# Recognition of an ERF family protein by a helical minibinder

The target was a bacterial protein of the ERF family, or possibly one domain of it.

Target sequence: MSEIIKVLSTIQQKIKAKKDAKNKFAKYEYRTIESILENYKKASEGLETTLTFSEKILCDFDGKIILEATAILQKANESISSNAIVEIDYNHKGMSKEQIWGTASTYAKKRAVSSLLCLDDSEDDPDSLDNDENPNSNSLVDEIKNLAKINNVAIEQILKCEKLKSLENAKPEQLHKILDNLRS

Starting binder, 66 residues: QELSESGQRAAARVLEEARGFLAENPTLPGLDFMLDNVDVVYPDQSEEVREALYQVIVEEFERLQQ

Co-folded model of the target and the binder:
Amino acid sequence: MSEIIKVLSTIQQKIKAKKDAKNKFAKYEYRTIESILENYKKASEGLETTLTFSEKILCDFDGKIILEATAILQKANESISSNAIVEIDYNHKGMSKEQIWGTASTYAKKRAVSSLLCLDDSEDDPDSLDNDENPNSNSLVDEIKNLAKINNVAIEQILKCEKLKSLENAKPEQLHKILDNLRS
Amino acid sequence: QELSESGQRAAARVLEEARGFLAENPTLPGLDFMLDNVDVVYPDQSEEVREALYQVIVEEFERLQQ
Repeated sequence: MSEIIKVLSTIQQKIKAKKDAKNKFAKYEYRTIESILENYKKASEGLETTLTFSEKILCDFDGKIILEATAILQKANESISSNAIVEIDYNHKGMSKEQIWGTASTYAKKRAVSSLLCLDDSEDDPDSLDNDENPNSNSLVDEIKNLAKINNVAIEQILKCEKLKSLENAKPEQLHKILDNLRS
Repeated sequence: QELSESGQRAAARVLEEARGFLAENPTLPGLDFMLDNVDVVYPDQSEEVREALYQVIVEEFERLQQ
């Protein structure tokens, strides 16, 4: 077992125990991003890891944001990551642009790191889980994104047409179908 | 427990925002998003006030489930 996987497993075990003790809304399990990061720092003490995030706007379509957040755990030259794609109405009435952007960013990061650390979010869509469960899909997803750019097709249109929440969580059969359609 | 006038105005604003958002997103992810919105928009509020804001959102979500 690689060192990064051993370290991740250790962190997941430590954080899971503390999660069970921190249930602020017993009926609706809720955790802040700050609480998750604080518990990560405690669980990773002495393991010489870093946790970082990256964000990418995949699409801004008809006032909706498609945002991808990636949580990255790194130790030495090894890393493991998880992502989350969230859709939010960027022009939601009653909320400012800054409010929507800040909340969407925080929400996407929280979902990505929760997936990476295996926090109990069973009510969330399981298709947003770690891409490592389907490793071949990452190269297919990259090819689809490239062909969509070439053909001036929005990723959101592809997701809507295929009834998918994300390309990264789609089955290989669906990714090949999408790829064939873009090539035709 | 009674909120200050400032806390009462925040609660009224959060209720209006939750009504609009949760009507279009009446799911557990939608609830979670609105709770995060409180953390982002009202980071300097006391824990008592923040808990009241969360409760406003949860109550509205529950009303929509009926």

The site combined a helical surface, bearing the target's Gln99, Thr103, Tyr107, Lys110 and Arg111, with loops presenting its Phe25, Tyr28, Tyr30, His92 and Met95. All structures and binding effects described here came from computation, not measurement. Each variant was made from, and compared with, the best binder so far, called the reference.

## Aspartate in place of Pro29, isoleucine in place of Asn37

The paired substitution was predicted to enhance affinity. Pro29 had made a backbone hydrogen bond to target Tyr107, whereas Asp29 formed a salt bridge with target Arg111. Ile37 gave up hydrogen bonds to the target's Gln99 and Thr103 and lay against its Met95 and Thr103. Either charge pairing or nonpolar contact may have helped, and both changes were carried forward.

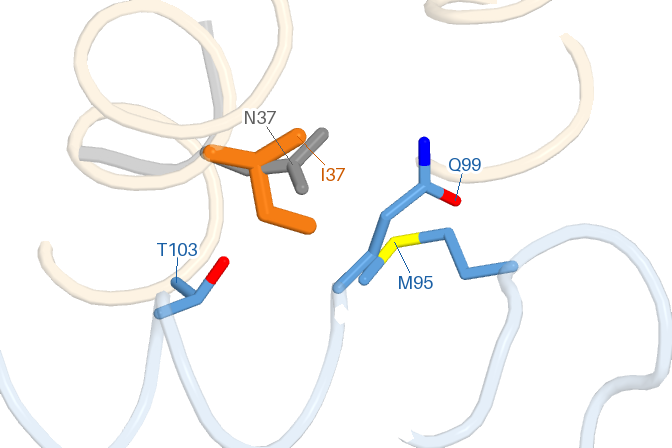
Isoleucine (orange) in place of Asn37 (gray), with target Met95, Gln99 and Thr103 (blue). Here and below, any dashes link polar atoms that lie close in one sampled model; some don't hold up in repeat predictions, and the text doesn't count them.

## Asparagine in place of Glu17, tyrosine in place of Gly20

With these changes, recognition was expected to deteriorate. The shorter Asn17 lost hydrogen bonds to the target's Tyr90 and Gly94 backbone. Tyr20 rested on target Lys93 but lacked glycine's backbone hydrogen bond to target His92. Neither change was kept.

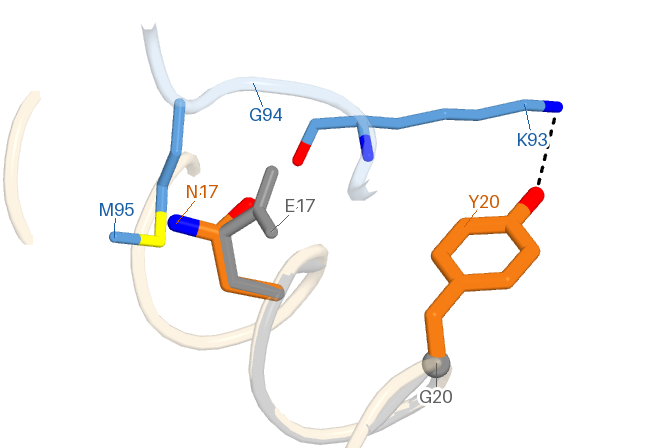
Asparagine and tyrosine in place of Glu17 and Gly20 near target Lys93, Gly94 and Met95, with the old binder laid onto the new pose.

## Tyrosine in place of Phe21, glutamine in place of Asp36

Computationally, this variant bound less favorably than the reference, which stood. Tyr21 exchanged contact with the target's His92 for its Ile88. Gln36 lost a hydrogen bond to target Tyr30 and offered target Lys110 a hydrogen bond instead of a salt bridge, plausibly a poorer match for that charge.

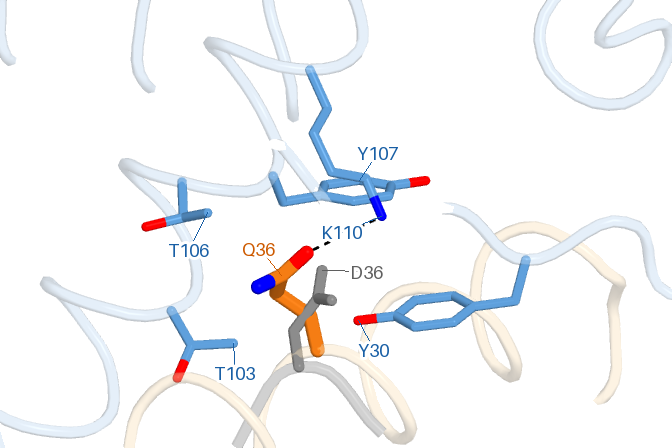
Glutamine in place of Asp36, with target Tyr30, Thr103, Thr106 and Lys110.

## Valine in place of Tyr54

This change seemed to hurt predicted binding severely and was discarded. Tyr54 had lain against target Phe25 and Tyr30, rings that a short valine probably could not span. The variant could not be placed reliably on the target, leaving its contacts unknown.

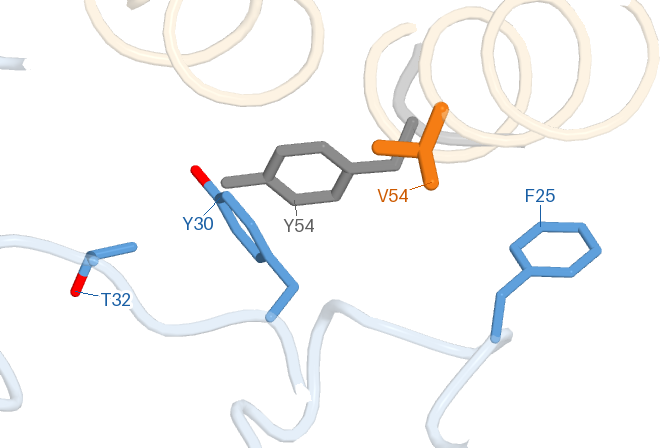
Valine in place of Tyr54, with target Phe25, Tyr30 and Thr32.

## Asparagine in place of Gly20, isoleucine in place of Phe21

These substitutions reduced predicted affinity and were not retained. Both positions lost backbone hydrogen bonds to target His92, although Ile21 still touched it. Target Tyr90 also lost contact with binder positions 17, 21 and 33, suggesting a looser local fit.

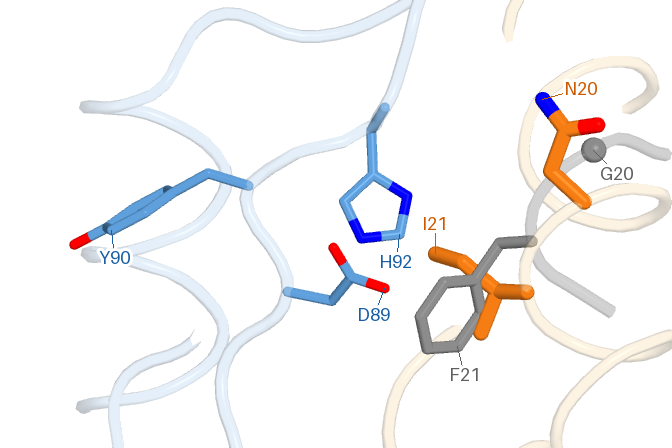
Asparagine and isoleucine in place of Gly20 and Phe21, with target Asp89, Tyr90 and His92.

## Glutamate in place of Asp32

With this change, recognition was predicted to improve. In the reference, Asp32 had rested on target Tyr107. Glu32 kept that contact, reached target Tyr30 and formed a salt bridge with target Lys110. The extra methylene presumably positioned the same charge better. This variant became the reference.

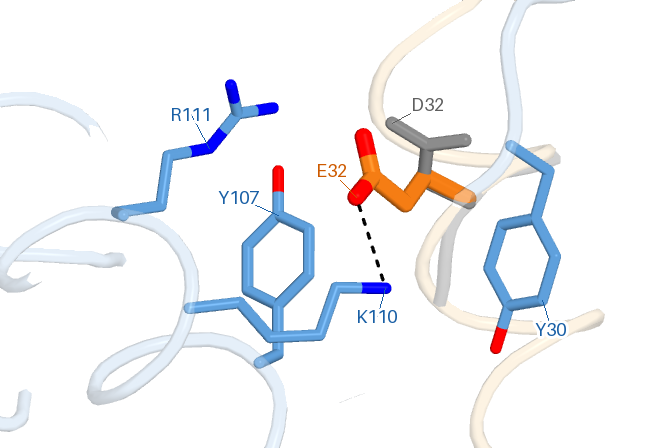
Glutamate in place of Asp32, with target Tyr30, Tyr107, Lys110 and Arg111.

## Asparagine in place of Glu17, proline in place of Asp29

The binder carrying both was computed to bind less well than the reference and was set aside. Asn17 only grazed the target loop to which glutamate had hydrogen-bonded. The restored proline, being uncharged, forfeited the salt bridge to target Arg111.

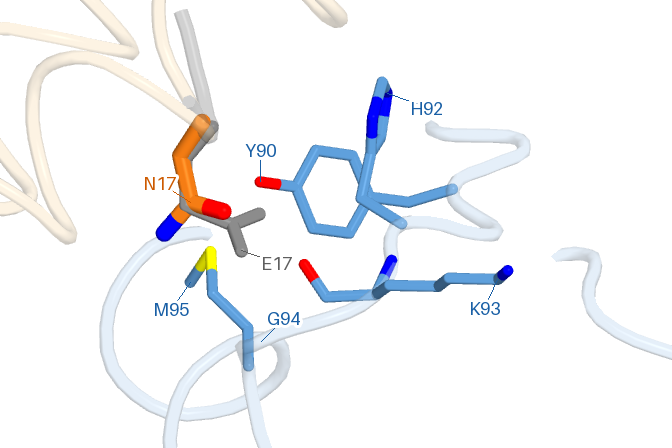
Asparagine in place of Glu17, with target Tyr90, His92, Gly94 and Met95.

## Arginine in place of Glu59

This charge reversal appeared to weaken modelled binding and was dropped. Glu59 had formed a salt bridge with target Lys24, whereas arginine found no lasting partner. That lysine-rich loop probably preferred an acidic neighbor.

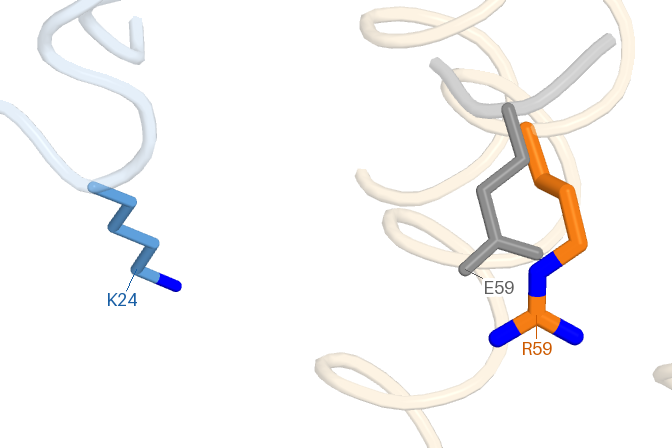
Arginine in place of Glu59, with target Lys24.

## Glutamine in place of Glu17, alanine in place of Val41

The pair lowered predicted affinity, so the reference remained. Gln17 kept the hydrogen bond to the target's Gly94 backbone but traded those to its Tyr90 and His92 for its Gln99. Ala41, like valine, touched target Gln99, so the contacts revealed little about its share.

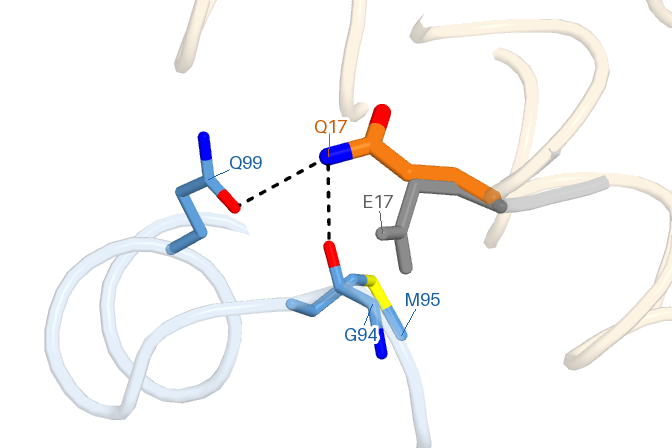
Glutamine in place of Glu17 near target Gly94, Met95 and Gln99, with the old binder laid onto the new pose.

## Asparagine in place of Glu17

With this change alone, recognition was expected to deteriorate, and the variant was not adopted. Glutamate's hydrogen bonds to the target's Tyr90, His92 and Gly94 backbone disappeared, leaving only contact with its Met95. The shorter, neutral amide apparently could not sustain that network.

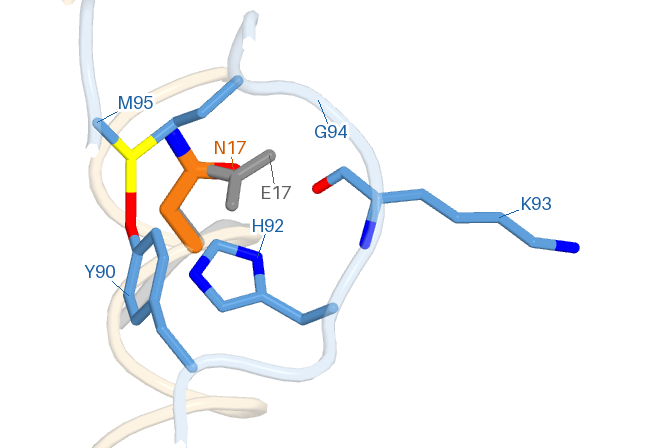
Asparagine in place of Glu17, beside target Tyr90 and His92 through Met95.

## Tyrosine in place of Asp36

Computationally, this variant bound far less favorably than the reference and was discarded. Asp36 had hydrogen-bonded to target Tyr30 and paired with target Lys110. No dependable binding geometry emerged for the variant, so lost charge and added bulk remained only plausible explanations.

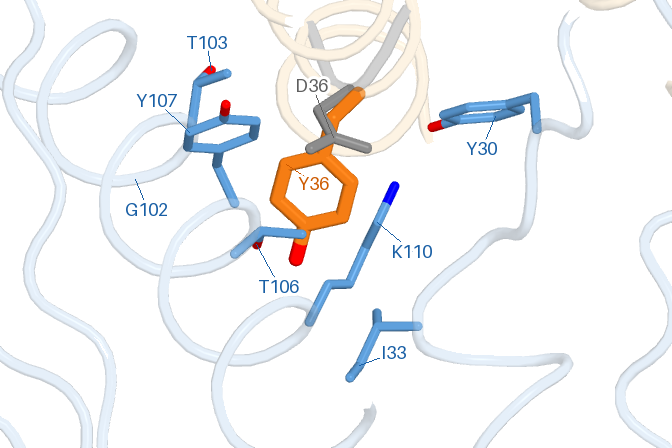
Tyrosine in place of Asp36 near target Tyr30, Thr106 and Lys110, with the variant laid onto the earlier pose.

## Glycine in place of Val40, methionine in place of Val58

Together these seemed to hurt predicted binding greatly, and neither was kept. Val40 had nestled against the target's Gly102, Thr103 and Thr106, whereas glycine, a poor helix former, made only a backbone hydrogen bond to the last. Met58 retained contact with the target's Phe25 and Tyr28 and added its Lys24. The binder shifted, perhaps through lost packing or added length.

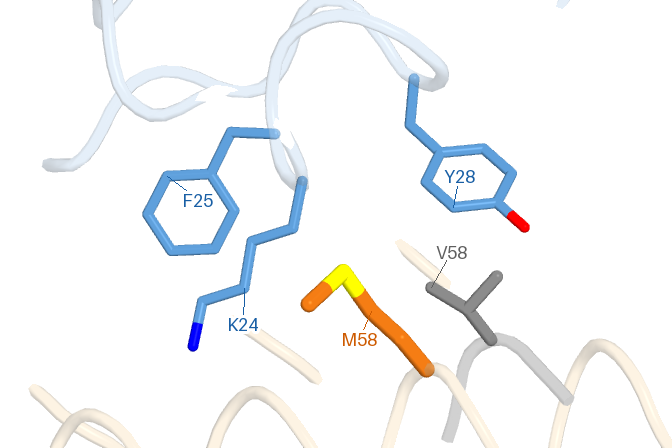
Methionine in place of Val58, with target Lys24, Phe25 and Tyr28.

## Asparagine in place of Glu17, phenylalanine in place of Ile37

These substitutions enhanced predicted affinity, and both entered the reference. Asn17 again lost glutamate's hydrogen bonds. Phe37 kept contact with the target's Met95 and exchanged its Thr103 for its Gln99, while binder Phe21 and Met34 also came against that methionine. Since Asn17 alone had been unfavorable, the gain most likely came from Phe37, perhaps through fuller enclosure of the methionine.

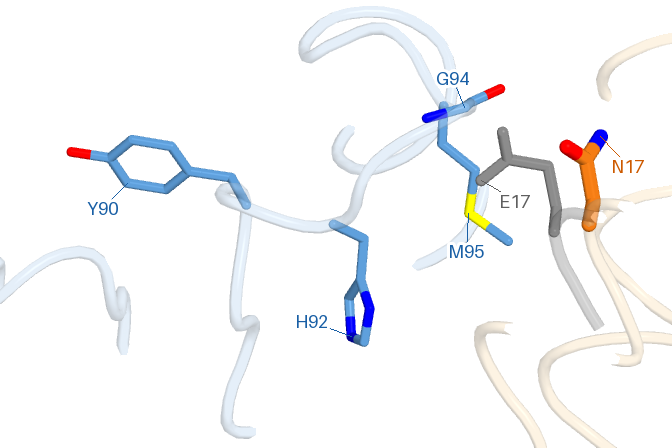
Asparagine in place of Glu17, near target Tyr90, His92, Gly94 and Met95.

## Glycine in place of Phe21, aspartate in place of Glu47

With both made, recognition was predicted to worsen, and the reference stood. Phe21 had covered the target's His92 and Met95, but glycine merely brushed the histidine. Asp47 lost glutamate's salt bridge to target Lys22, presumably for lack of reach.

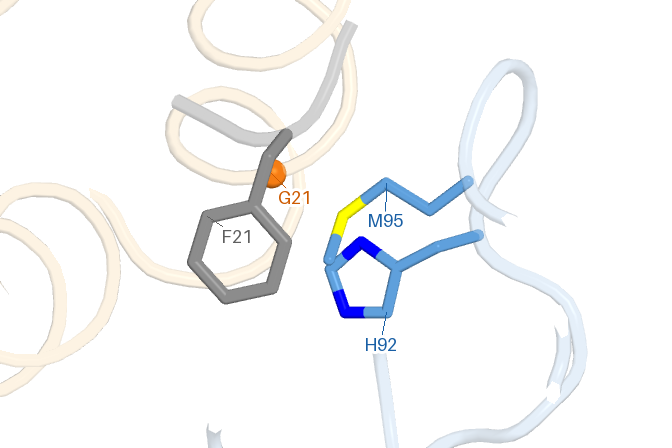
Glycine in place of Phe21, with target His92 and Met95.

## Valine in place of Leu35, isoleucine in place of Val58

The binder carrying these conservative changes was computed to bind less favorably and was set aside. Val35 still touched target Tyr30, but hydrogen bonds to that tyrosine from binder positions 35, 36 and 39 disappeared. Ile58 kept the target's Tyr28 and lost its Phe25. Shape, beyond hydrophobicity, seemed to matter here.

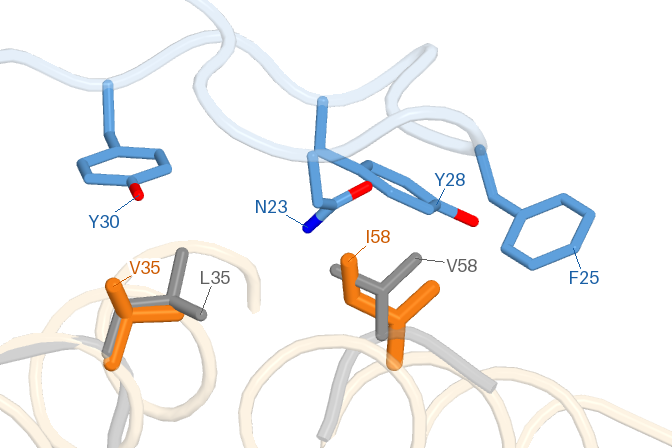
Valine and isoleucine in place of Leu35 and Val58, with target Phe25, Tyr28 and Tyr30.

## Tyrosine in place of Glu32, glutamate in place of Val41

This pair appeared to hurt modelled binding and was not kept. Tyr32 gained a hydrogen bond to the target's Tyr28 backbone but surrendered the salt bridge to its Lys110. Glu41 added a hydrogen bond to target Gln99, which valine had simply touched. The new bonds apparently did not compensate.

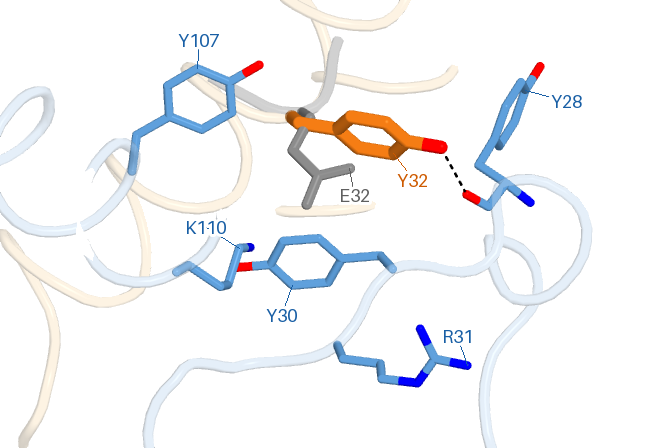
Tyrosine in place of Glu32, with target Tyr28, Tyr30, Tyr107 and Lys110.

## The resulting binder

The best design carried Asn17, Asp29, Glu32 and Phe37. It was predicted to bind far better than the starting binder, with a confidently modelled interface.

Final sequence: QELSESGQRAAARVLENARGFLAENPTLDGLEFMLDFVDVVYPDQSEEVREALYQVIVEEFERLQQ

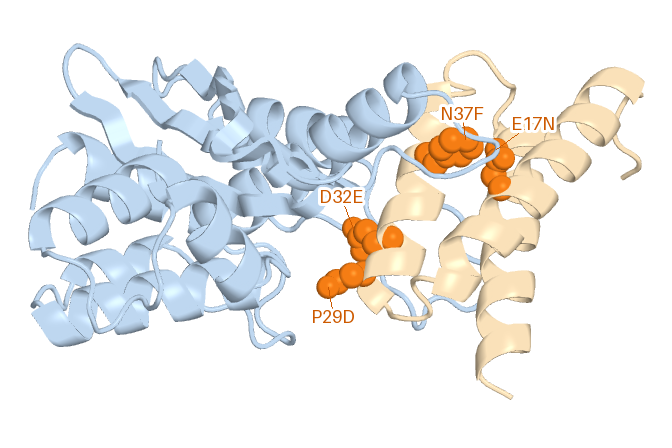
The final complex, with the target pale blue, the binder pale orange and side chains differing from the start as orange spheres.

## What the predictions favored

On the binder's second helix, the predictions favored acids facing the target's Lys110 and Arg111: Asp29, Glu32 and Asp36, the last also hydrogen-bonding to target Tyr30. They favored aromatic rings at binder positions 21 and 37 around target Met95, and Val40 against the target helix. The target's aromatic loop was best met by binder Leu35, Tyr54 and Val58, and its lysines by glutamates at binder positions 47 and 59. Binder position 17 preferred glutamate to asparagine when changed alone, although glutamate was never tried with Phe37.

The clearest changes to avoid were shrinking the binder's Tyr54, placing a bulky neutral ring at its position 36 and reversing the charge of its Glu59. Glycine at binder positions 21 or 40 was also disfavored, though only paired changes supported that advice.